# Computed effects of side-chain edits in a minibinder against a streptococcal amidohydrolase-family protein

The target is an amidohydrolase family protein from Streptococcus, and the binder is a 73-residue minibinder.

Target sequence: MMDKAGVDYQVLSATPQVPQFGKPQEALAAAEMINNFYHTIIDQQPDRFRAYGVFPLPHVEEAIQEGKRIIEELGFLGIAVNTVLETGQSIADDAFLPFFEAMDALGAIIYIH

Starting binder sequence: SPSENEIYKVQMYDAKKGKYINDEYEEYNREELEELLKEYDVEGIYAVERVGDYVLILAKNKDGILFNIIYKQ

## The site

The binder faced a largely helical surface of the target. Met33, Ile34, Phe37 and Ile41 supplied much of its greasy character, with Ala29 and Ala30 nearby in sequence. Glu26, Glu32, Asn36, Tyr38, Thr40 and Gln44 added polar groups. Leu12 and Phe49 came from strands, and Ala14, Thr15 and Pro19 from loops.

Structures and binding effects alike were computed, and none has been tested in the laboratory. Each variant was compared with the incumbent, the best design so far, which was at first the starting design.

## Asn68Ala

Binder Asn68, on strand 6, lay against target Met33. The edit replaced its amide side chain with a small methyl group.

The variant was predicted to strengthen binding by a large margin and became the incumbent. Ala68 kept the Met33 contact, and binder Leu66 now reached Met33 too. A likely reason is that a small side chain suits this greasy neighbor better than a larger polar one.

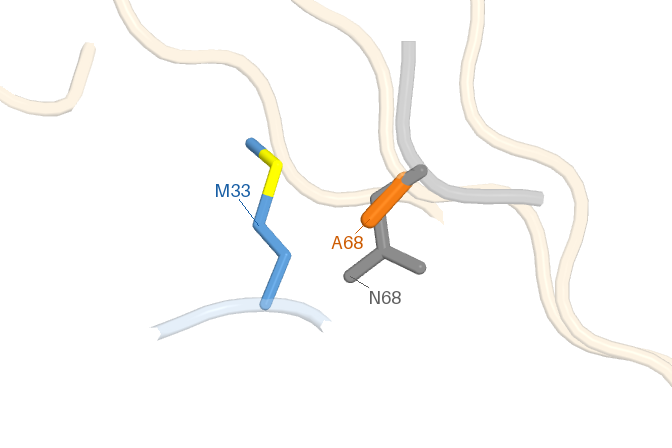
Close-up of Asn68Ala beside target Met33, with the old side chain in gray, the new one in orange and the target residue in blue. Only one of the repeated predictions is pictured each time, with dashes for its possible hydrogen bonds; the description keeps to bonds found in a majority of the models.

## Ala15Asn

Binder Ala15, in a loop, touched target Glu26. Asparagine brought a larger, polar but uncharged side chain to the same place.

The edit was predicted to be harmless, with binding essentially unchanged, so the incumbent stayed. Asn15 still met Glu26 and made no new recorded contact, which may be why little changed.

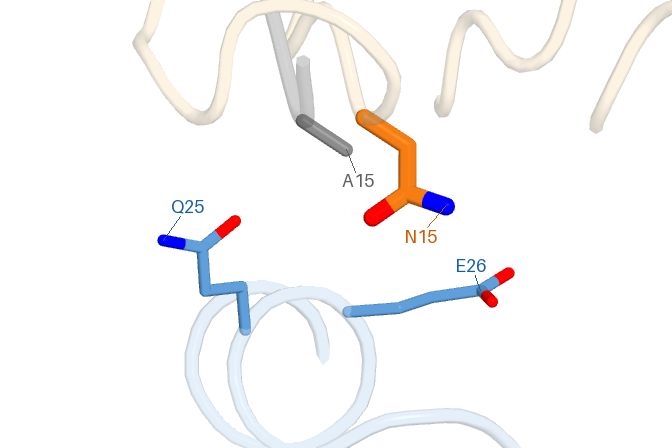
Close-up of Ala15Asn with target Gln25 and Glu26.

## Glu49Asp

On strand 4, binder Glu49 touched target Phe37 and hydrogen-bonded to target Tyr38. Aspartate retained the negative charge on a shorter side chain.

This variant was predicted to weaken binding, and the incumbent was retained. Asp49 kept the hydrogen bond to Tyr38 but lost Phe37, probably because of its shorter reach.

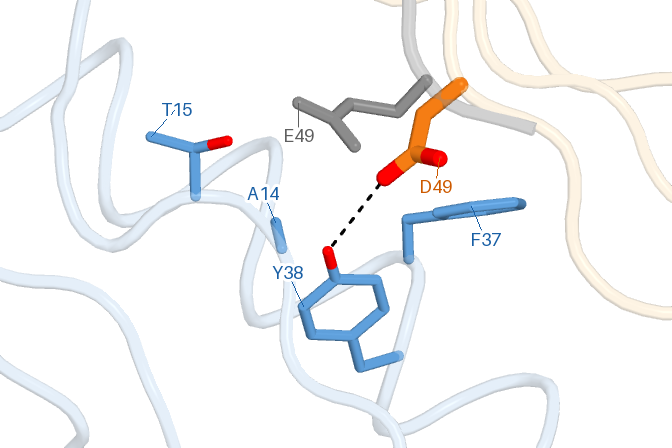
Close-up of Glu49Asp with target Ala14, Thr15, Phe37 and Tyr38.

## Val51Phe

Binder Val51, also on strand 4, contacted target Leu12, Phe37, Tyr38 and Ile41. Phenylalanine put a much bulkier aromatic group there.

Binding was predicted to weaken, leaving the incumbent in place. Phe51 lost Leu12, while Glu49 lost both Phe37 and its hydrogen bond to Tyr38. Binder Leu58 also gave up Met33. New contacts from binder Gln11 to Met33, and from Tyr25 to Phe37 and the backbone of Met33, did not compensate. The larger ring may simply have been too big for this position.

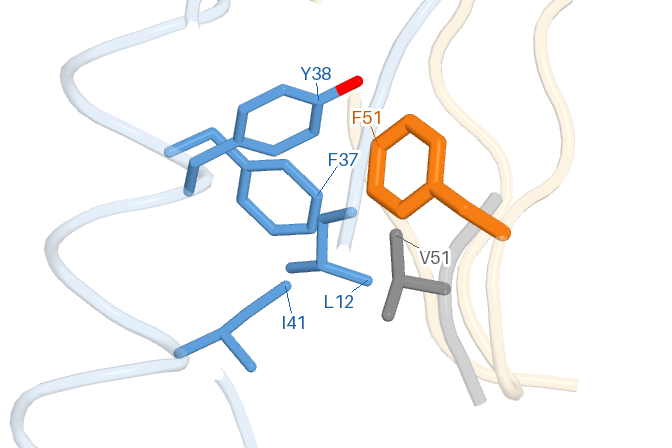
Close-up of Val51Phe with target Leu12, Phe37, Tyr38 and Ile41.

## Tyr25Leu/Val51Pro

Binder Tyr25, in a loop, had only marginal contact with target Asn36, Phe37 and Thr40. Val51 still spanned Leu12, Phe37, Tyr38 and Ile41. The paired edits gave a smaller aliphatic side chain at 25 and a proline at 51.

The pair was predicted to be harmful, so the incumbent was kept. Leu25 had no steady target contact, and Pro51 lost Leu12. Glu49 gained hydrogen bonds to the side chain and backbone of target Thr15 but lost Phe37. Proline lacks a backbone NH and often fits strands poorly, a plausible contributor, although the two edits cannot be separated.

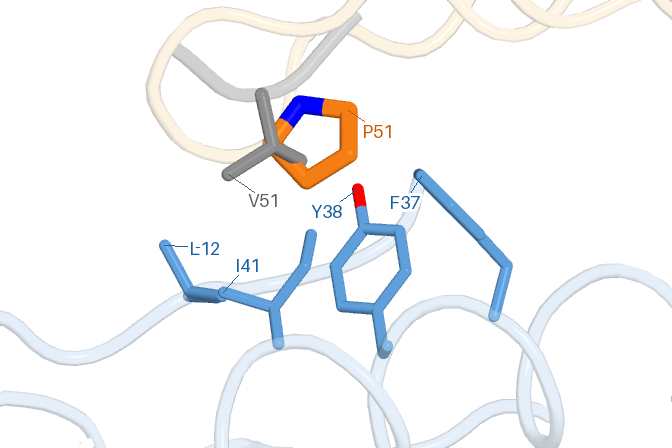
Close-up of the Val51Pro edit with target Leu12, Phe37, Tyr38 and Ile41.

## Tyr25His/Phe67Trp

Tyr25 again started with marginal contacts to Asn36, Phe37 and Thr40. Binder Phe67, on strand 6, came only loosely near target Met33. Histidine replaced the first and the larger tryptophan the second.

Together they were predicted to weaken binding, and the incumbent stood. His25 made no steady contact, Trp67 remained only loosely near Met33, and Leu58 lost Met33. These small changes do not clearly explain the result.

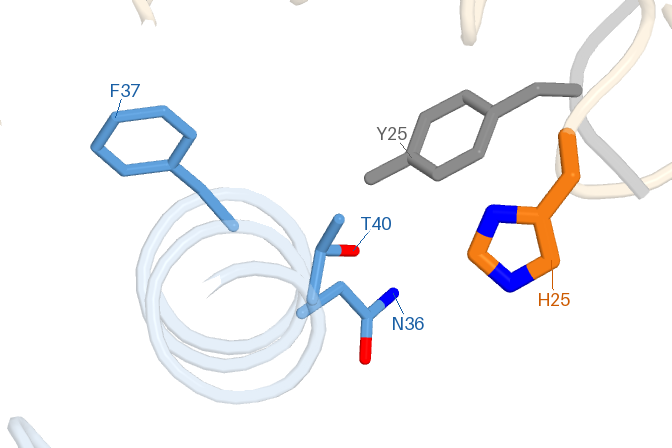
Close-up of the Tyr25His edit with target Asn36, Phe37 and Thr40.

## Tyr54Trp/Ala68Ser

Binder Tyr54, on strand 5, touched target Phe37 and Ile41 and hydrogen-bonded to Gln44. Ala68 sat against Met33. The edits enlarged the aromatic group at 54 and added a small hydroxyl-bearing side chain at 68.

The pair was predicted to be helpful, and this variant became the incumbent. Trp54 contacted Phe37, Thr40, Ile41 and Gln44, while Ser68 kept Met33. Gln11 gained a hydrogen bond to target Asn36, and binder Ile70 reached Thr40. Val51 lost Tyr38, and Leu66 lost Glu26. Tryptophan's larger aromatic surface may have helped, but the pair does not isolate its effect.

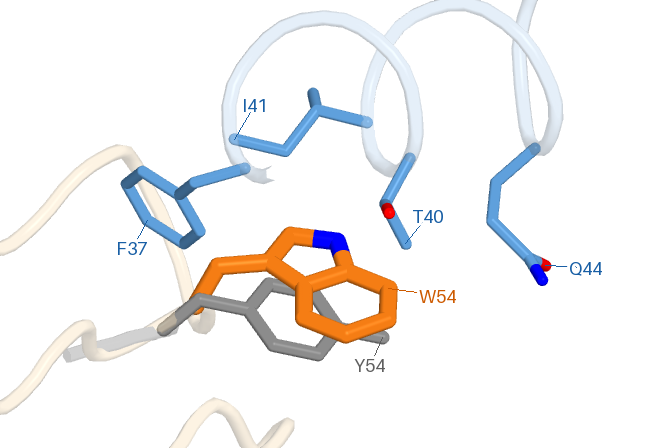
Close-up of the Tyr54Trp edit with target Phe37, Thr40, Ile41 and Gln44.

## Tyr20Asn/Glu49Lys/Trp54Leu

Binder Tyr20, on strand 2, hydrogen-bonded to target Glu32. Glu49 touched Tyr38 and hydrogen-bonded to it and to Thr15, while Trp54 covered Phe37, Thr40, Ile41 and Gln44. The edits shortened residue 20, reversed the charge at 49 and removed the aromatic ring at 54.

Binding was predicted to weaken greatly; the incumbent was unchanged. Asn20 made no steady contact. Lys49 hydrogen-bonded to the backbone of target Pro16 and touched Ile34, but lost Thr15 and Tyr38. Leu54 kept only Phe37 and Ile41. The combined loss of polar and aromatic contacts probably mattered, without showing which edit cost most.

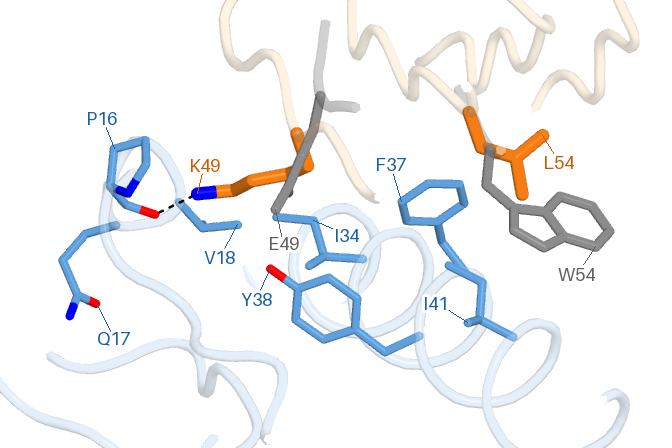
Close-up of the Glu49Lys and Trp54Leu edits with target Pro16, Gln17, Val18, Ile34, Phe37, Tyr38 and Ile41.

## Tyr46Phe

Binder Tyr46, on strand 4, rested against target Pro19. The edit removed its hydroxyl and kept the aromatic ring.

It was predicted to be harmless, and the incumbent remained. Phe46 held Pro19 and added Phe21, while binder Lys60 formed a salt bridge with Glu26. The hydroxyl had no recorded target contact, so its removal plausibly cost little.

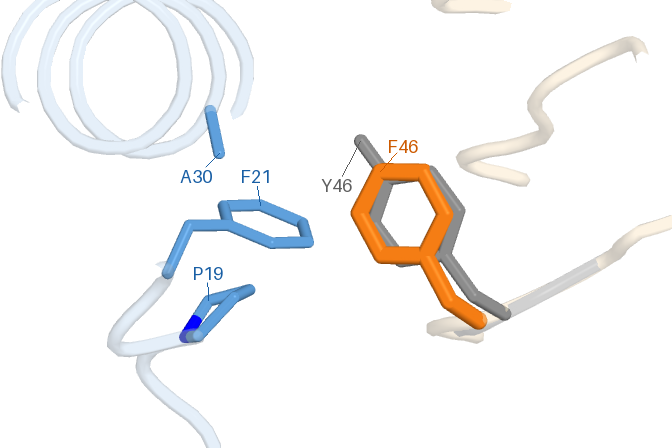
Close-up of Tyr46Phe with target Pro19, Phe21 and Ala30.

## Glu49Lys/Ser68Tyr

Glu49 still hydrogen-bonded to Thr15 and Tyr38, and Ser68 lay against Met33. Lysine reversed the charge at 49, and tyrosine placed a large aromatic group at 68.

The variant was predicted to be strongly harmful and did not displace the incumbent. Lys49 touched Phe37 but made neither former hydrogen bond; Tyr68 kept Met33. Elsewhere, Gln11 lost Asn36, and Trp54 lost Thr40 and Gln44. The charge reversal may have contributed, but so may the bulk at 68.

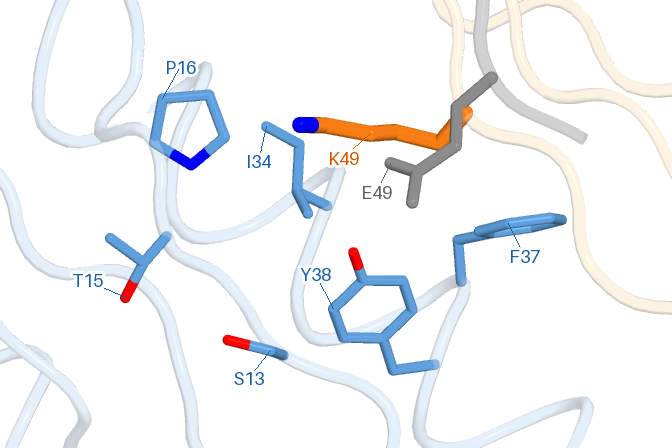
Close-up of the Glu49Lys edit with target Ser13, Thr15, Pro16, Ile34, Phe37 and Tyr38.

## Trp54Phe/Leu56Ile

Trp54 covered Phe37, Thr40, Ile41 and Gln44; its strand 5 neighbor Leu56 touched Ile34 and Phe37. The edits kept an aromatic ring at 54, though a smaller one, and exchanged leucine for its branched isomer at 56.

A large loss of binding was predicted, so the incumbent was retained. Phe54 lost Thr40 and Gln44, whereas Ile56 preserved both contacts. Gln11 also lost Asn36. The smaller ring's reduced reach is a possible reason, but the edits were not tested apart.

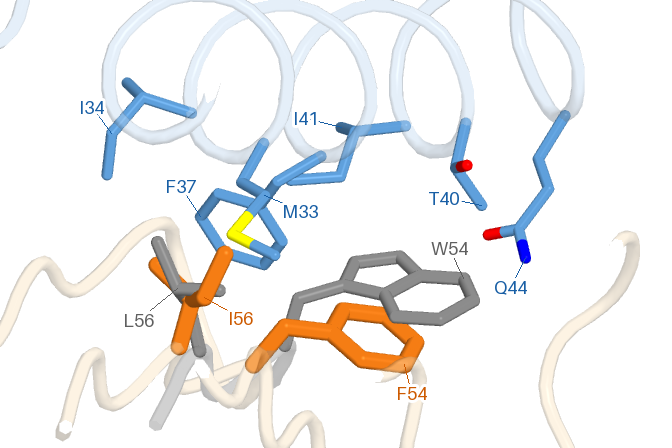
Close-up of the Trp54Phe and Leu56Ile edits with target Met33, Ile34, Phe37, Thr40, Ile41 and Gln44.

## Tyr13Phe/Asp41Glu/Gly52Leu

Binder Tyr13, on strand 1, touched target Ala29. Asp41 and Gly52, both in loops, had no steady target contact. The edits removed a hydroxyl at 13, lengthened the acid at 41 and introduced a greasy side chain at 52.

The combination was predicted to strengthen binding and became the incumbent. Phe13 contacted Gln25 and Ala29, and Leu52 reached Phe49; Glu41 remained without contact. Val51 regained Tyr38, and Leu66 regained Glu26. Added nonpolar contact may account for the gain, though its source among the three edits is unresolved.

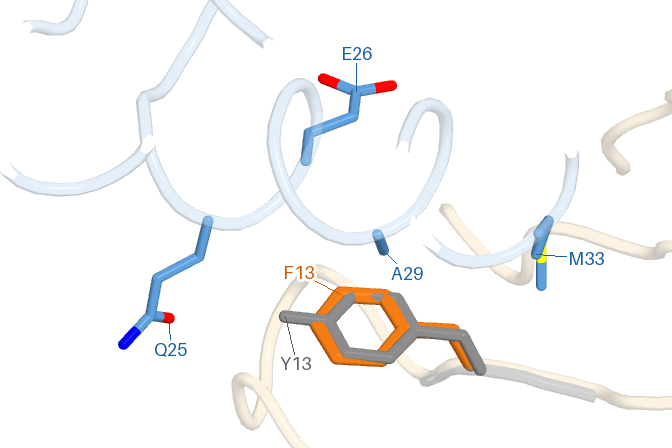
Close-up of the Tyr13Phe edit with target Gln25, Glu26, Ala29 and Met33.

## Phe13Leu/Glu49His/Leu52Phe

Phe13 touched Gln25 and Ala29, Glu49 hydrogen-bonded to Tyr38, and Leu52 met Phe49. The edits removed the ring at 13, replaced the acid at 49 with an imidazole and added a ring at 52.

Binding was predicted to be much weaker, and the incumbent held. Leu13 lost Gln25. His49 exchanged the Tyr38 hydrogen bond for one to the backbone of target Gln17, while touching Ile34, Phe37 and Tyr38. Phe52 gained Leu12 and Ile41, yet Gln11 and Tyr20 lost their hydrogen bonds to Asn36 and Glu32. Losing the acid may have contributed.

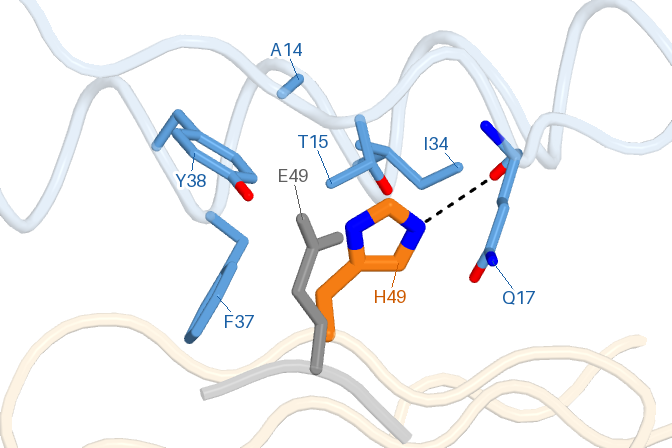
Close-up of the Glu49His edit with target Ala14, Thr15, Gln17, Ile34, Phe37 and Tyr38.

## Leu52Ala/Leu56Tyr

Leu52 touched Phe49, and Leu56 touched Ile34 and Phe37. Alanine trimmed the former, while tyrosine made the latter larger and more polar.

This pair was predicted to be severely harmful, and the incumbent stayed. The modeled binder sat differently on the target: Ala52 had no steady contact, and Tyr56 met Phe37 and Ile41. Tyrosine's size may have favored the shift, but the paired edits leave that uncertain.

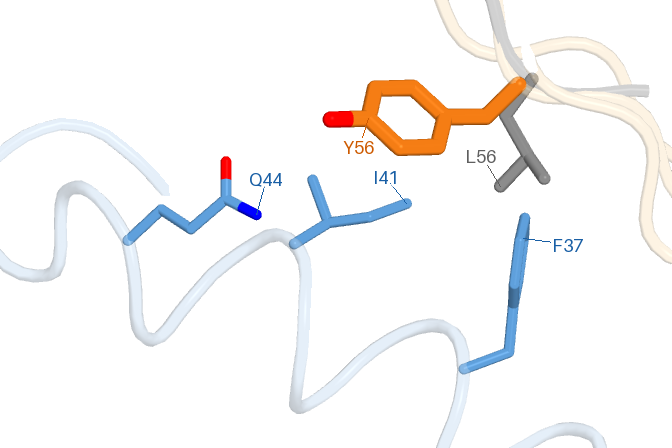
Close-up of the Leu56Tyr edit with target Phe37, Ile41 and Gln44, the old binder laid onto the new pose.

## Phe13Tyr/Leu56Phe/Leu58Phe

Phe13 contacted Gln25 and Ala29, Leu56 contacted Ile34 and Phe37, and Leu58, also on strand 5, contacted Met33 and Ile34. The edits restored a hydroxyl at 13 and put aromatic rings at 56 and 58.

The variant was predicted to weaken binding greatly, leaving the incumbent untouched. Tyr13 lost Gln25, Phe56 added Tyr38, and Phe58 traded Met33 for Ala30. Val51 lost Phe37 and Ile41, and Gln11 lost its bond to Asn36. Two bulkier groups on strand 5 may have disturbed the fit.

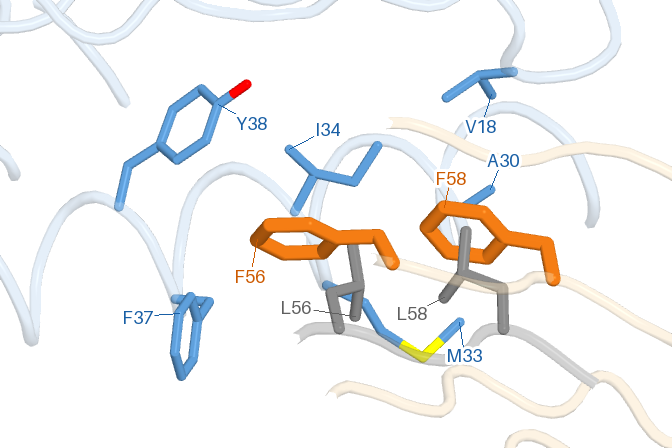
Close-up of the Leu56Phe and Leu58Phe edits with target Val18, Ala30, Met33, Ile34, Phe37 and Tyr38.

## Phe13Tyr/Trp54Tyr

Phe13 touched Gln25 and Ala29; Trp54 covered Phe37, Thr40, Ile41 and Gln44. Both edits introduced tyrosine, adding a hydroxyl at 13 and shrinking the aromatic group at 54.

The pair was predicted to be strongly harmful, so the incumbent was unchanged. Tyr13 hydrogen-bonded to Gln25, and Tyr54 to Gln44, but Tyr54 lost Thr40. Glu49 gained Thr15 and Phe37, while Gln11 lost Asn36 and Ile70 lost Thr40. Tyrosine's smaller aromatic surface at 54 may have outweighed the added hydrogen bonds.

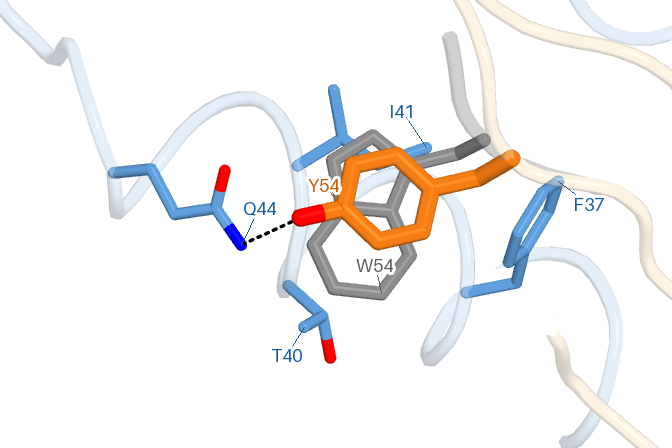
Close-up of the Trp54Tyr edit with target Phe37, Thr40, Ile41 and Gln44.

## The final design

The best design overall was the Tyr13Phe/Asp41Glu/Gly52Leu variant, which also carried Trp54 and Ser68. Its predicted binding was far stronger than that of the starting design.

Final binder sequence: SPSENEIYKVQMFDAKKGKYINDEYEEYNREELEELLKEYEVEGIYAVERVLDWVLILAKNKDGILFSIIYKQ

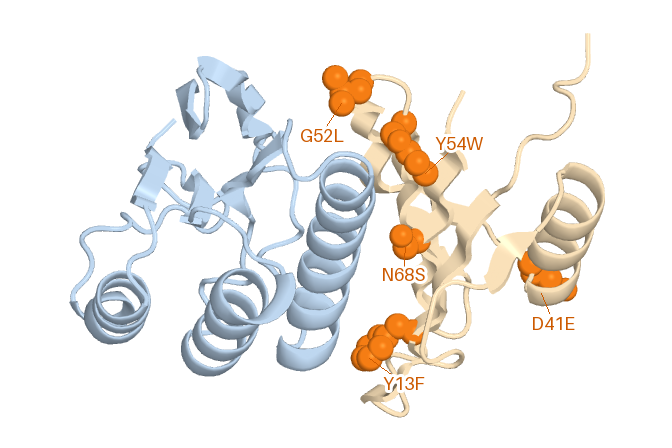
The whole final complex, with the target in pale blue, the binder in pale orange and the side chains that differ from the start as orange spheres.

## What this target wants from a binder

The predictions favor a greasy strand surface against target Met33, Ile34, Phe37 and Ile41, supported by selected polar contacts. At binder position 54, they favor tryptophan: its arrival accompanied a gain, and leucine, phenylalanine and tyrosine all accompanied large losses, though always alongside other edits. Leucine is the safer choice at 56 and 58, where the tested replacements fared poorly, again only in combinations.

Position 51 favors valine over phenylalanine; proline also did poorly, but in a pair. Position 49 favors glutamate. Shortening it to aspartate was harmful by itself, and lysine and histidine appeared only in much weaker combinations. Position 68 favors a small side chain facing Met33: alanine clearly improved on asparagine, and serine was compatible with a further gain. Tyrosine there remains doubtful because it was paired with a charge reversal.

Phenylalanine at 13 and leucine at 52 belong to the best predicted combination, but their individual benefits are unproven. Positions 15 and 46 look more forgiving, tolerating asparagine and phenylalanine respectively. Overall, the predictions advise against trading fitted greasy contacts for bulk, or the acid at 49 for a positive charge, merely to gain a new hydrogen bond.